# Fitting a nanobody to the helices of spore protein Tlp

How can a binder cover a greasy patch while satisfying the charges around it? The small, acid-soluble spore protein Tlp of Bacillales poses this problem on helices where leucine, isoleucine and methionine lie among acidic residues and lysines. Nothing here has been made or assayed, so all structures and binding effects are predictions.

Target: MSKINPKPNDSADNEERLKKTISNMEAAEEAMAFAEGQERATIKSKNERRAKSIEDLKNEIIEEDKSRVNGYI

Starting nanobody: QVQLQESGGGLVQAGGSLRLSCAASGRTFIIFVMGWFRQAPGKEREFVATIRMVTGRTYYTDSVKGRFTISRDNAKNTVYLQMNSLKPDDTAVYYCAATTEYVTDVRSPENYDYWGQGTQVTVSS

Predicted complex (target, then binder):
Amino acid sequence: MSKINPKPNDSADNEERLKKTISNMEAAEEAMAFAEGQERATIKSKNERRAKSIEDLKNEIIEEDKSRVNGYI
Amino acid sequence: QVQLQESGGGLVQAGGSLRLSCAASGRTFIIFVMGWFRQAPGKEREFVATIRMVTGRTYYTDSVKGRFTISRDNAKNTVYLQMNSLKPDDTAVYYCAATTEYVTDVRSPENYDYWGQGTQVTVSS
């Protein structure tokens, strides 16, 4: 096996990761109001990465939900 | 893909209260922010109140602070706007808005992808 199997992509785990990432981003946005110079640039850079993670997690949750709904009758 | 259904508008005397509701329905979505904007005749649509659905953080325009309260029910993808101490200046069409994207600026109507049809709130003096 080329790598340990990653955790299964299940929507409950991804929803918790999404909530945590959003909470961290909100806290960082509050901190940025008091930050200057390099500290502000660092917070902005971290939040850009968090925004990408949010998009990826959203798409995974949506795809998982589509699979369940399409199989649900 | 997301439909918003508003309810709770109407006619009320100044000093009175109304409660607006907005429920989101549809398939396979996550709502990041929901809330309310309003538009009076001859004016631009203005921000009233929004809530981040995941964390519950709330935002209000200054003229409604202390009088309006936004709340959420995540299980139903629904938000409520409790409007107390209503004034004639609160008369407007109230629109529910929602976005399925993370946004930093929750006050700009440009950041909302989905809109309800609006519900009239009329406050008589």

Numbering runs sequentially along each chain, without antibody conventions. Every mutation is in the nanobody, and each mutant is compared with the working design, the best so far.

## Phenylalanine 32 to valine, valine 54 to leucine, threonine 104 to glutamine

Phe32, in loop CDR1, covers target Leu18, Ile22, Ile54 and Lys58. Val54, in CDR2, touches target Lys19 and Ile22, and Thr104, in CDR3, hydrogen-bonds to target Glu29. Computed binding goes down. No reliable pose emerges to show why.

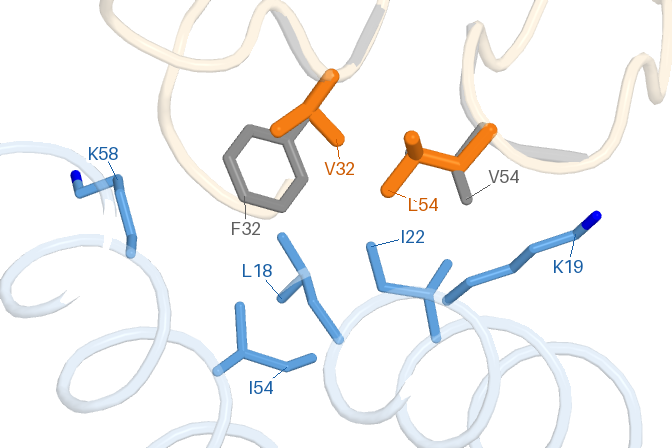
Phe32 to valine and Val54 to leucine, overlaid on the earlier pose near target Ile22, with old side chains gray, new ones orange and target residues blue. Dashes in these pictures mark polar contacts in a single prediction; the text counts only contacts that most of the models share.

## Arginine 52 to lysine, valine 54 to serine, tyrosine 102 to tryptophan

Arg52 forms salt bridges with target Glu26 and Glu29. Like Val54, Tyr102 touches target Ile22; it also meets Met25 and Ile54 and hydrogen-bonds to Glu29. The combination is expected to hurt badly. Placement is uncertain, but keeping a positive charge at 52 appears insufficient.

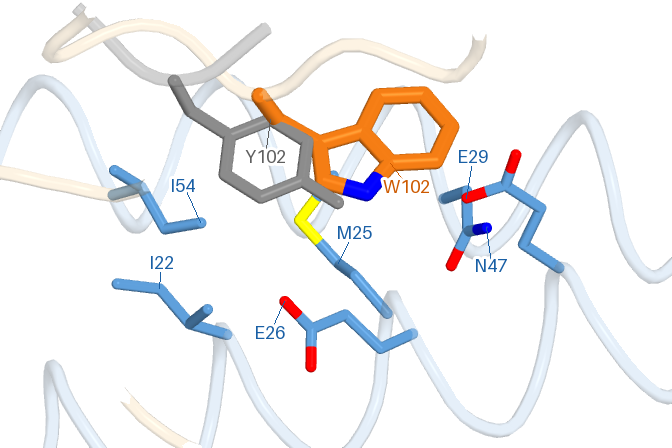
Tyr102 to tryptophan, near target Met25 and Glu29.

## Isoleucine 30 to leucine, phenylalanine 32 to isoleucine, tyrosine 112 to phenylalanine

Ile30 lies beside Phe32 against target Leu18, Lys58 and Ile61, while Tyr112 makes no lasting contact. Computed binding hardly moves, and the working design stays. The pose shifts: Leu30 meets target Lys58 and Ile62, and Ile32 keeps only Ile22. New contacts from binder Arg27 and Phe29 may offset the losses.

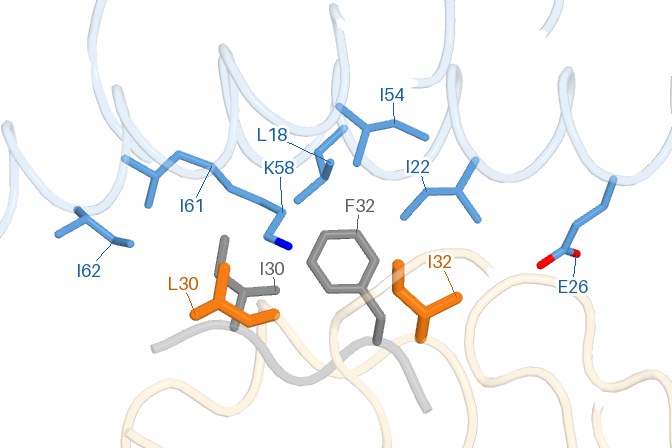
Ile30 to leucine and Phe32 to isoleucine, near target Ile22 and Lys58.

## Arginine 27 to glutamine, arginine 52 to aspartate, threonine 100 to glycine, tyrosine 102 to histidine

Arg27 has no stable partner, Thr100 bonds through its backbone to target Lys58, and Arg52 and Tyr102 share target Glu29. Predicted binding falls. The pose is unresolved, though Asp52 would probably repel the target's glutamates.

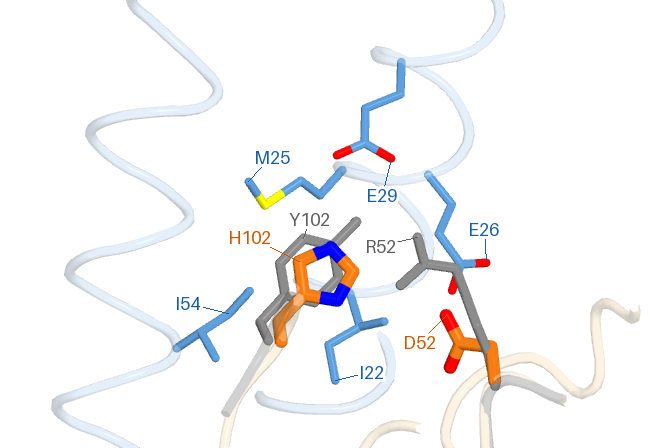
Arg52 to aspartate and Tyr102 to histidine, overlaid on the earlier pose near target Glu26 and Glu29.

## Threonine 28 to leucine, phenylalanine 32 to glutamine, arginine 52 to phenylalanine

Thr28 touches target Ile62 and Asp65, Phe32 the greasy patch, and Arg52 the glutamates. Computed binding drops steeply, leaving no dependable pose. Putting an amide on the patch and a ring among charges plausibly mismatches both.

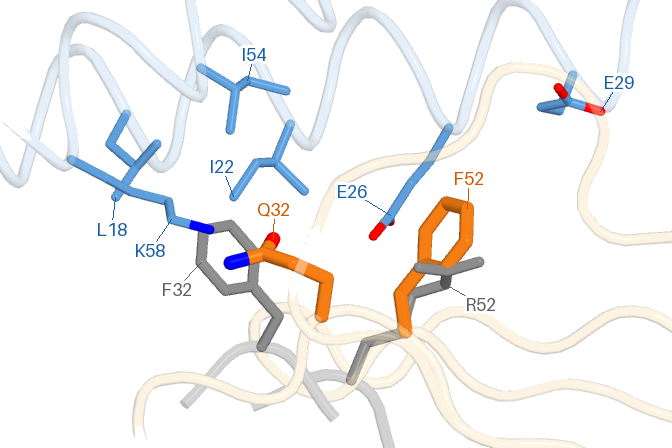
Phe32 to glutamine and Arg52 to phenylalanine, near target Ile22 and Glu26.

## Isoleucine 30 to phenylalanine, phenylalanine 32 to isoleucine, arginine 57 to asparagine, glutamate 101 to threonine

Ile30 and Phe32 share target Leu18, while Arg57 and Glu101 form salt bridges with target Glu30 and Lys58, respectively. Computed binding goes up, and this mutant becomes the working design.

Phe30 spans target Leu18, Lys58, Ile61 and Ile62, and Ile32 touches only Ile22. Asn57 hydrogen-bonds to target Glu30, and Thr101 merely grazes Glu55 and Lys58. Binder Arg27 gains a salt bridge to target Asp65, while Tyr102 leaves target Ile22 and Ile54. The ring may cover the patch better from position 30, but no mutation is isolated.

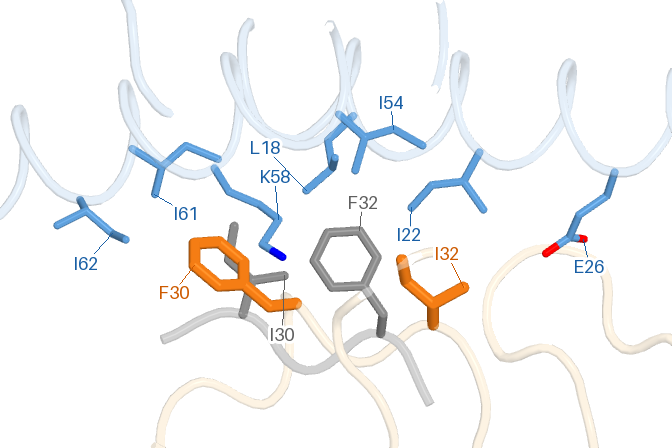
Ile30 to phenylalanine and Phe32 to isoleucine, near target Leu18, Ile22 and Ile62.

## Arginine 52 to asparagine, threonine 55 to tyrosine, threonine 100 to glutamate, tyrosine 102 to tryptophan

Arg52, Thr55 and Tyr102 converge on target Glu26, and Thr100 holds target Lys58. A large loss of binding is predicted. No clear pose remains, perhaps because three partners of Glu26 change together.

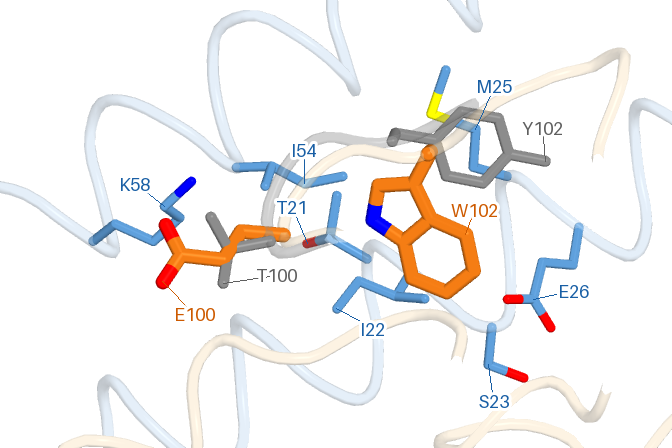
Thr100 to glutamate and Tyr102 to tryptophan, overlaid on the earlier pose near target Met25 and Lys58.

## Arginine 27 to isoleucine, asparagine 57 to methionine, tyrosine 102 to histidine

Arg27 pairs with target Asp65, Asn57 bonds to Glu30, and Tyr102 rests on Met25, Glu26 and Glu29. Computed binding goes down sharply. Ile27 loses contact, Met57 only leans on target Glu30, and His102 touches Met25 and hydrogen-bonds to Glu29. Leaving two acidic groups without their partners is a likely cost.

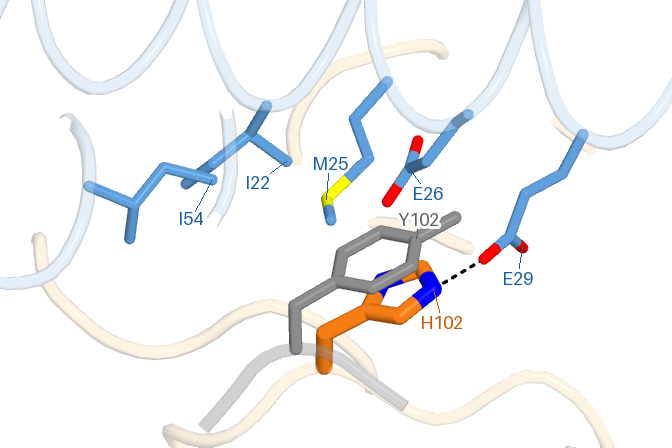
Tyr102 to histidine, near target Met25 and Glu29.

## Phenylalanine 30 to leucine, threonine 101 to tyrosine, tyrosine 112 to phenylalanine

Phe30 covers the patch, Thr101 skims target Lys58, and Tyr112 has no steady partner. These mutations are expected to hurt considerably. The pose is uncertain; leucine may cover too little surface, or Tyr101 may crowd the helix.

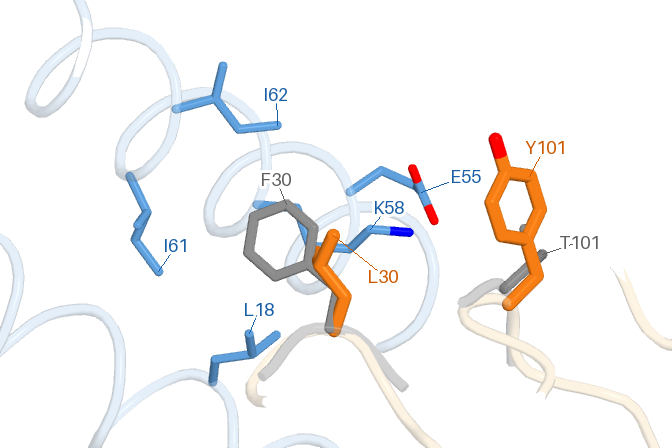
Phe30 to leucine and Thr101 to tyrosine, near target Leu18 and Lys58.

## Arginine 27 to serine, threonine 101 to isoleucine, threonine 104 to isoleucine

Arg27 reaches target Ile62 and Asp65, Thr101 brushes Glu55, and Thr104 bonds to Glu29. Modelled binding weakens greatly, without a trustworthy pose. Serine cannot form the salt bridge, and isoleucine may suit acidic neighbors poorly.

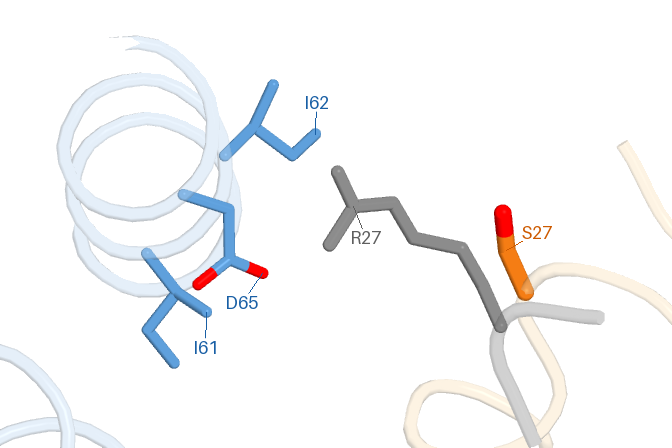
Arg27 to serine, near target Ile62 and Asp65.

## Phenylalanine 29 to lysine, isoleucine 32 to arginine, valine 54 to tryptophan, tyrosine 102 to leucine

Phe29 touches target Glu15, Leu18 and Lys19, Ile32 and Val54 flank Ile22, and Tyr102 covers Met25. Computed binding plunges. No pose is established, but charge and bulk around target Ile22 are plausible causes.

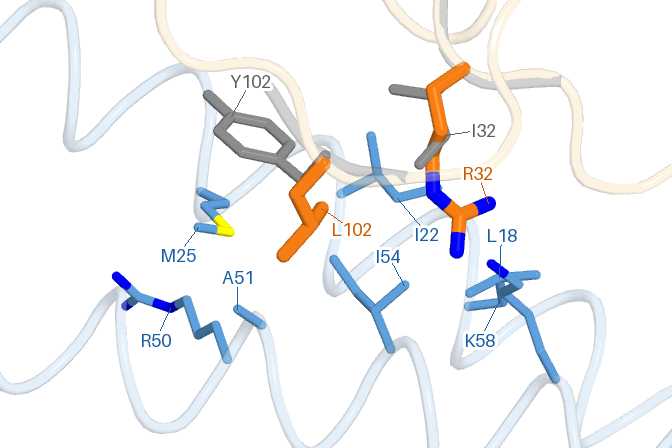
Ile32 to arginine and Tyr102 to leucine, overlaid on the earlier pose near target Ile22 and Met25.

## Phenylalanine 30 to isoleucine, isoleucine 32 to phenylalanine, threonine 101 to glutamate

Phe30 and Ile32 occupy the patch, with Thr101 near target Lys58. Restoring their starting residues is expected to hurt severely, and the pose becomes unclear. Only Asn57 distinguishes this mutant from the start, so it seems unable to deliver the earlier gain alone.

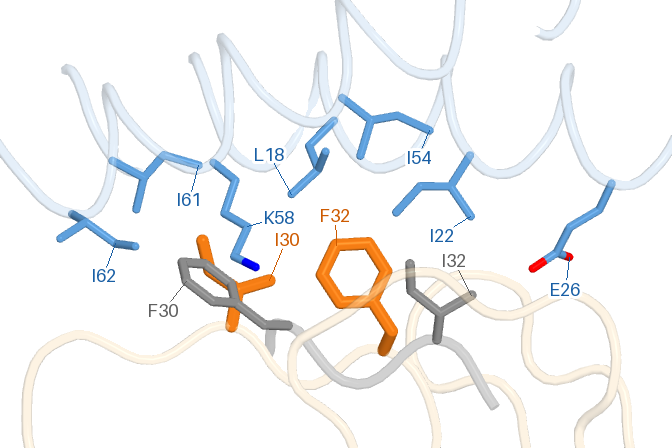
Phe30 to isoleucine and Ile32 to phenylalanine, near target Leu18 and Ile22.

## Phenylalanine 30 to isoleucine, valine 54 to tyrosine, threonine 104 to serine

Phe30 reaches target Ile62, Val54 touches Ile22, and Thr104 meets Glu29. Predicted binding is much weaker. The pose is unsettled; lost coverage at 30 or crowding at 54 could contribute.

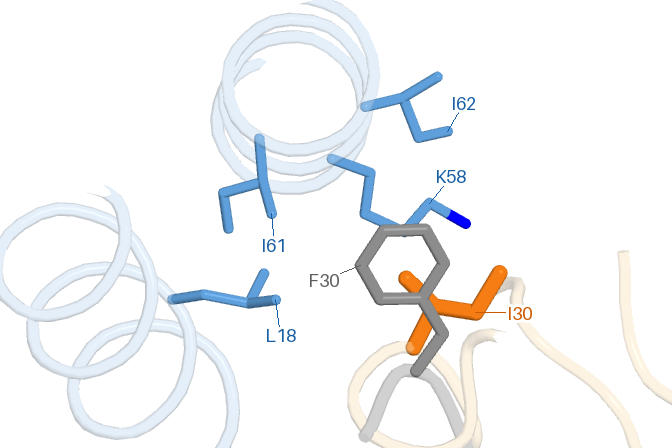
Phe30 to isoleucine, near target Leu18 and Ile62.

## Phenylalanine 29 to arginine, phenylalanine 30 to isoleucine, isoleucine 32 to tyrosine, arginine 52 to proline

Phe29 and Phe30 share target Leu18, Ile32 touches Ile22, and Arg52 pairs with Glu26. Computed binding falls heavily, with no credible pose. Proline removes a salt bridge and may distort CDR2.

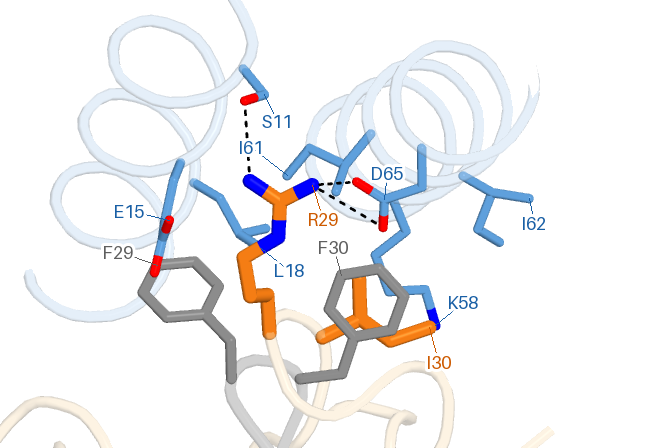
Phe29 to arginine and Phe30 to isoleucine, near target Glu15 and Leu18.

## Arginine 27 to glutamate, phenylalanine 29 to tyrosine, phenylalanine 30 to tryptophan

Arg27 holds target Asp65, while both rings touch target Leu18. The expected harm is large. Although the pose is doubtful, Glu27 would likely repel Asp65, so the larger rings cannot be judged separately.

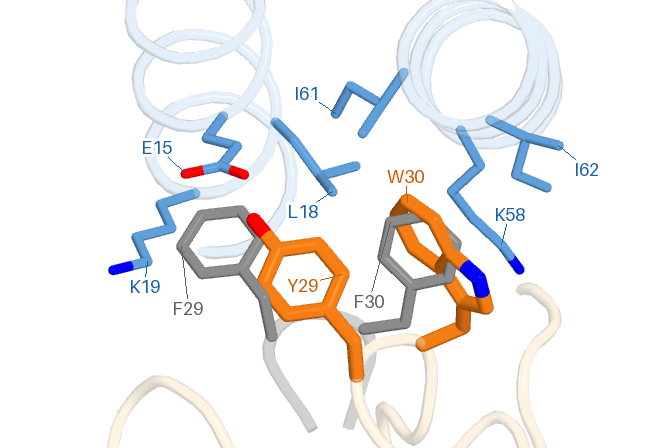
Phe29 to tyrosine and Phe30 to tryptophan, near target Leu18 and Lys19.

## Phenylalanine 29 to proline, methionine 53 to isoleucine, tyrosine 112 to phenylalanine

Phe29 lies against target Glu15, Leu18 and Lys19, whereas Met53 and Tyr112 lack steady contacts. Together the mutations are expected to help, and all three enter the working design.

Pro29 touches only target Glu15, Ile53 and Phe112 still have no stable partners, and binder Thr104 loses its hydrogen bond to target Glu29. These contacts do not explain the gain, though proline might stiffen CDR1 in a useful shape.

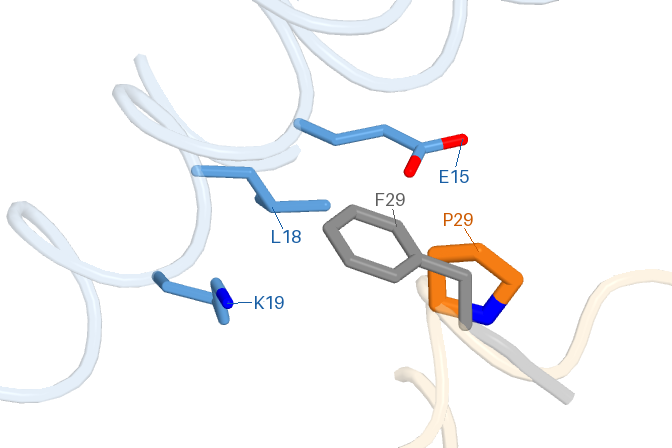
Phe29 to proline, near target Glu15, Leu18 and Lys19.

## Arginine 27 to methionine, valine 54 to alanine, tyrosine 102 to leucine

Arg27 pairs with target Asp65, Val54 now touches Lys19, Ile22 and Ser23, and Tyr102 covers Met25, Glu26 and Glu29. Computed binding goes far down. The pose is undetermined, but losing a charge and trimming two side chains could loosen all three loops.

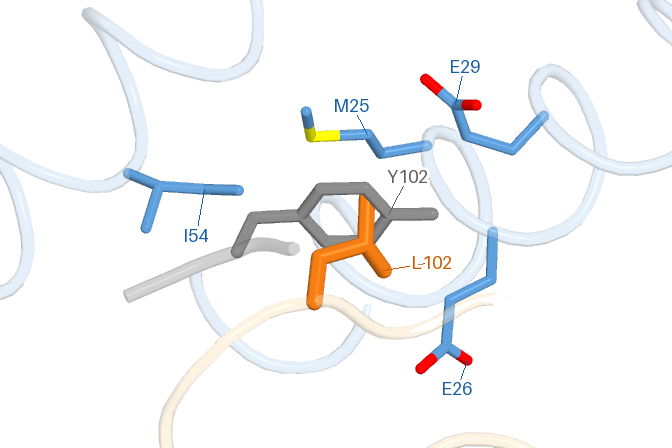
Tyr102 to leucine, near target Met25, Glu26 and Glu29.

## Isoleucine 32 to alanine, threonine 55 to arginine, tyrosine 102 to lysine

Ile32 touches target Ile22, Thr55 meets Ser23 and bonds to Glu26, and Tyr102 lies over Met25. A major decline in binding is predicted, with no firm pose. Extra positive charge near the glutamates apparently cannot make up for the side chains removed.

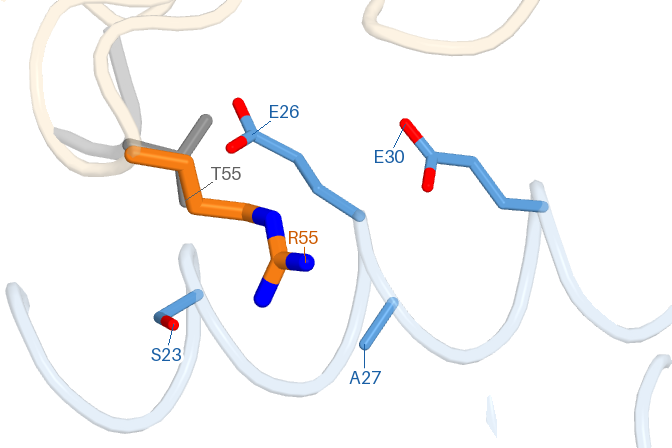
Thr55 to arginine, near target Ser23, Glu26 and Glu30.

## The resulting nanobody

The best design carries Pro29, Phe30, Ile32, Ile53, Asn57, Thr101 and Phe112. Its computed binding is far better than the starting nanobody's, although confidence in the interface is only moderate.

Final nanobody: QVQLQESGGGLVQAGGSLRLSCAASGRTPFIIVMGWFRQAPGKEREFVATIRIVTGNTYYTDSVKGRFTISRDNAKNTVYLQMNSLKPDDTAVYYCAATTTYVTDVRSPENFDYWGQGTQVTVSS

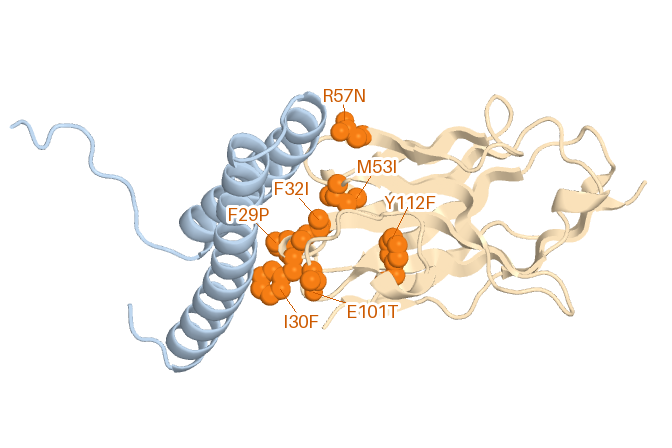
The final complex, with the target pale blue, the binder pale orange and side chains that differ from the start as orange spheres.

## What Tlp asks of a binder

The predictions favor nonpolar cover for the greasy patch: binder Phe30 across target Leu18, Lys58, Ile61 and Ile62, with the compact Ile32 and Val54 against target Ile22. Proline suits binder position 29, near target Glu15.

Along the acidic rim, they favor binder Arg27 opposite target Asp65, Arg52 and Thr55 at target Glu26, and Asn57 at target Glu30. Binder Tyr102 spans target Met25, Glu26 and Glu29, Thr104 rests on target Glu29, and the backbone of Thr100 bonds to target Lys58.

Because the mutations come in groups, these individual preferences remain inferences. The predictions argue against acidic residues at binder positions 27 and 52, polar or charged ones at 32, resizing Val54, and replacing Phe30, Arg52 or Tyr102.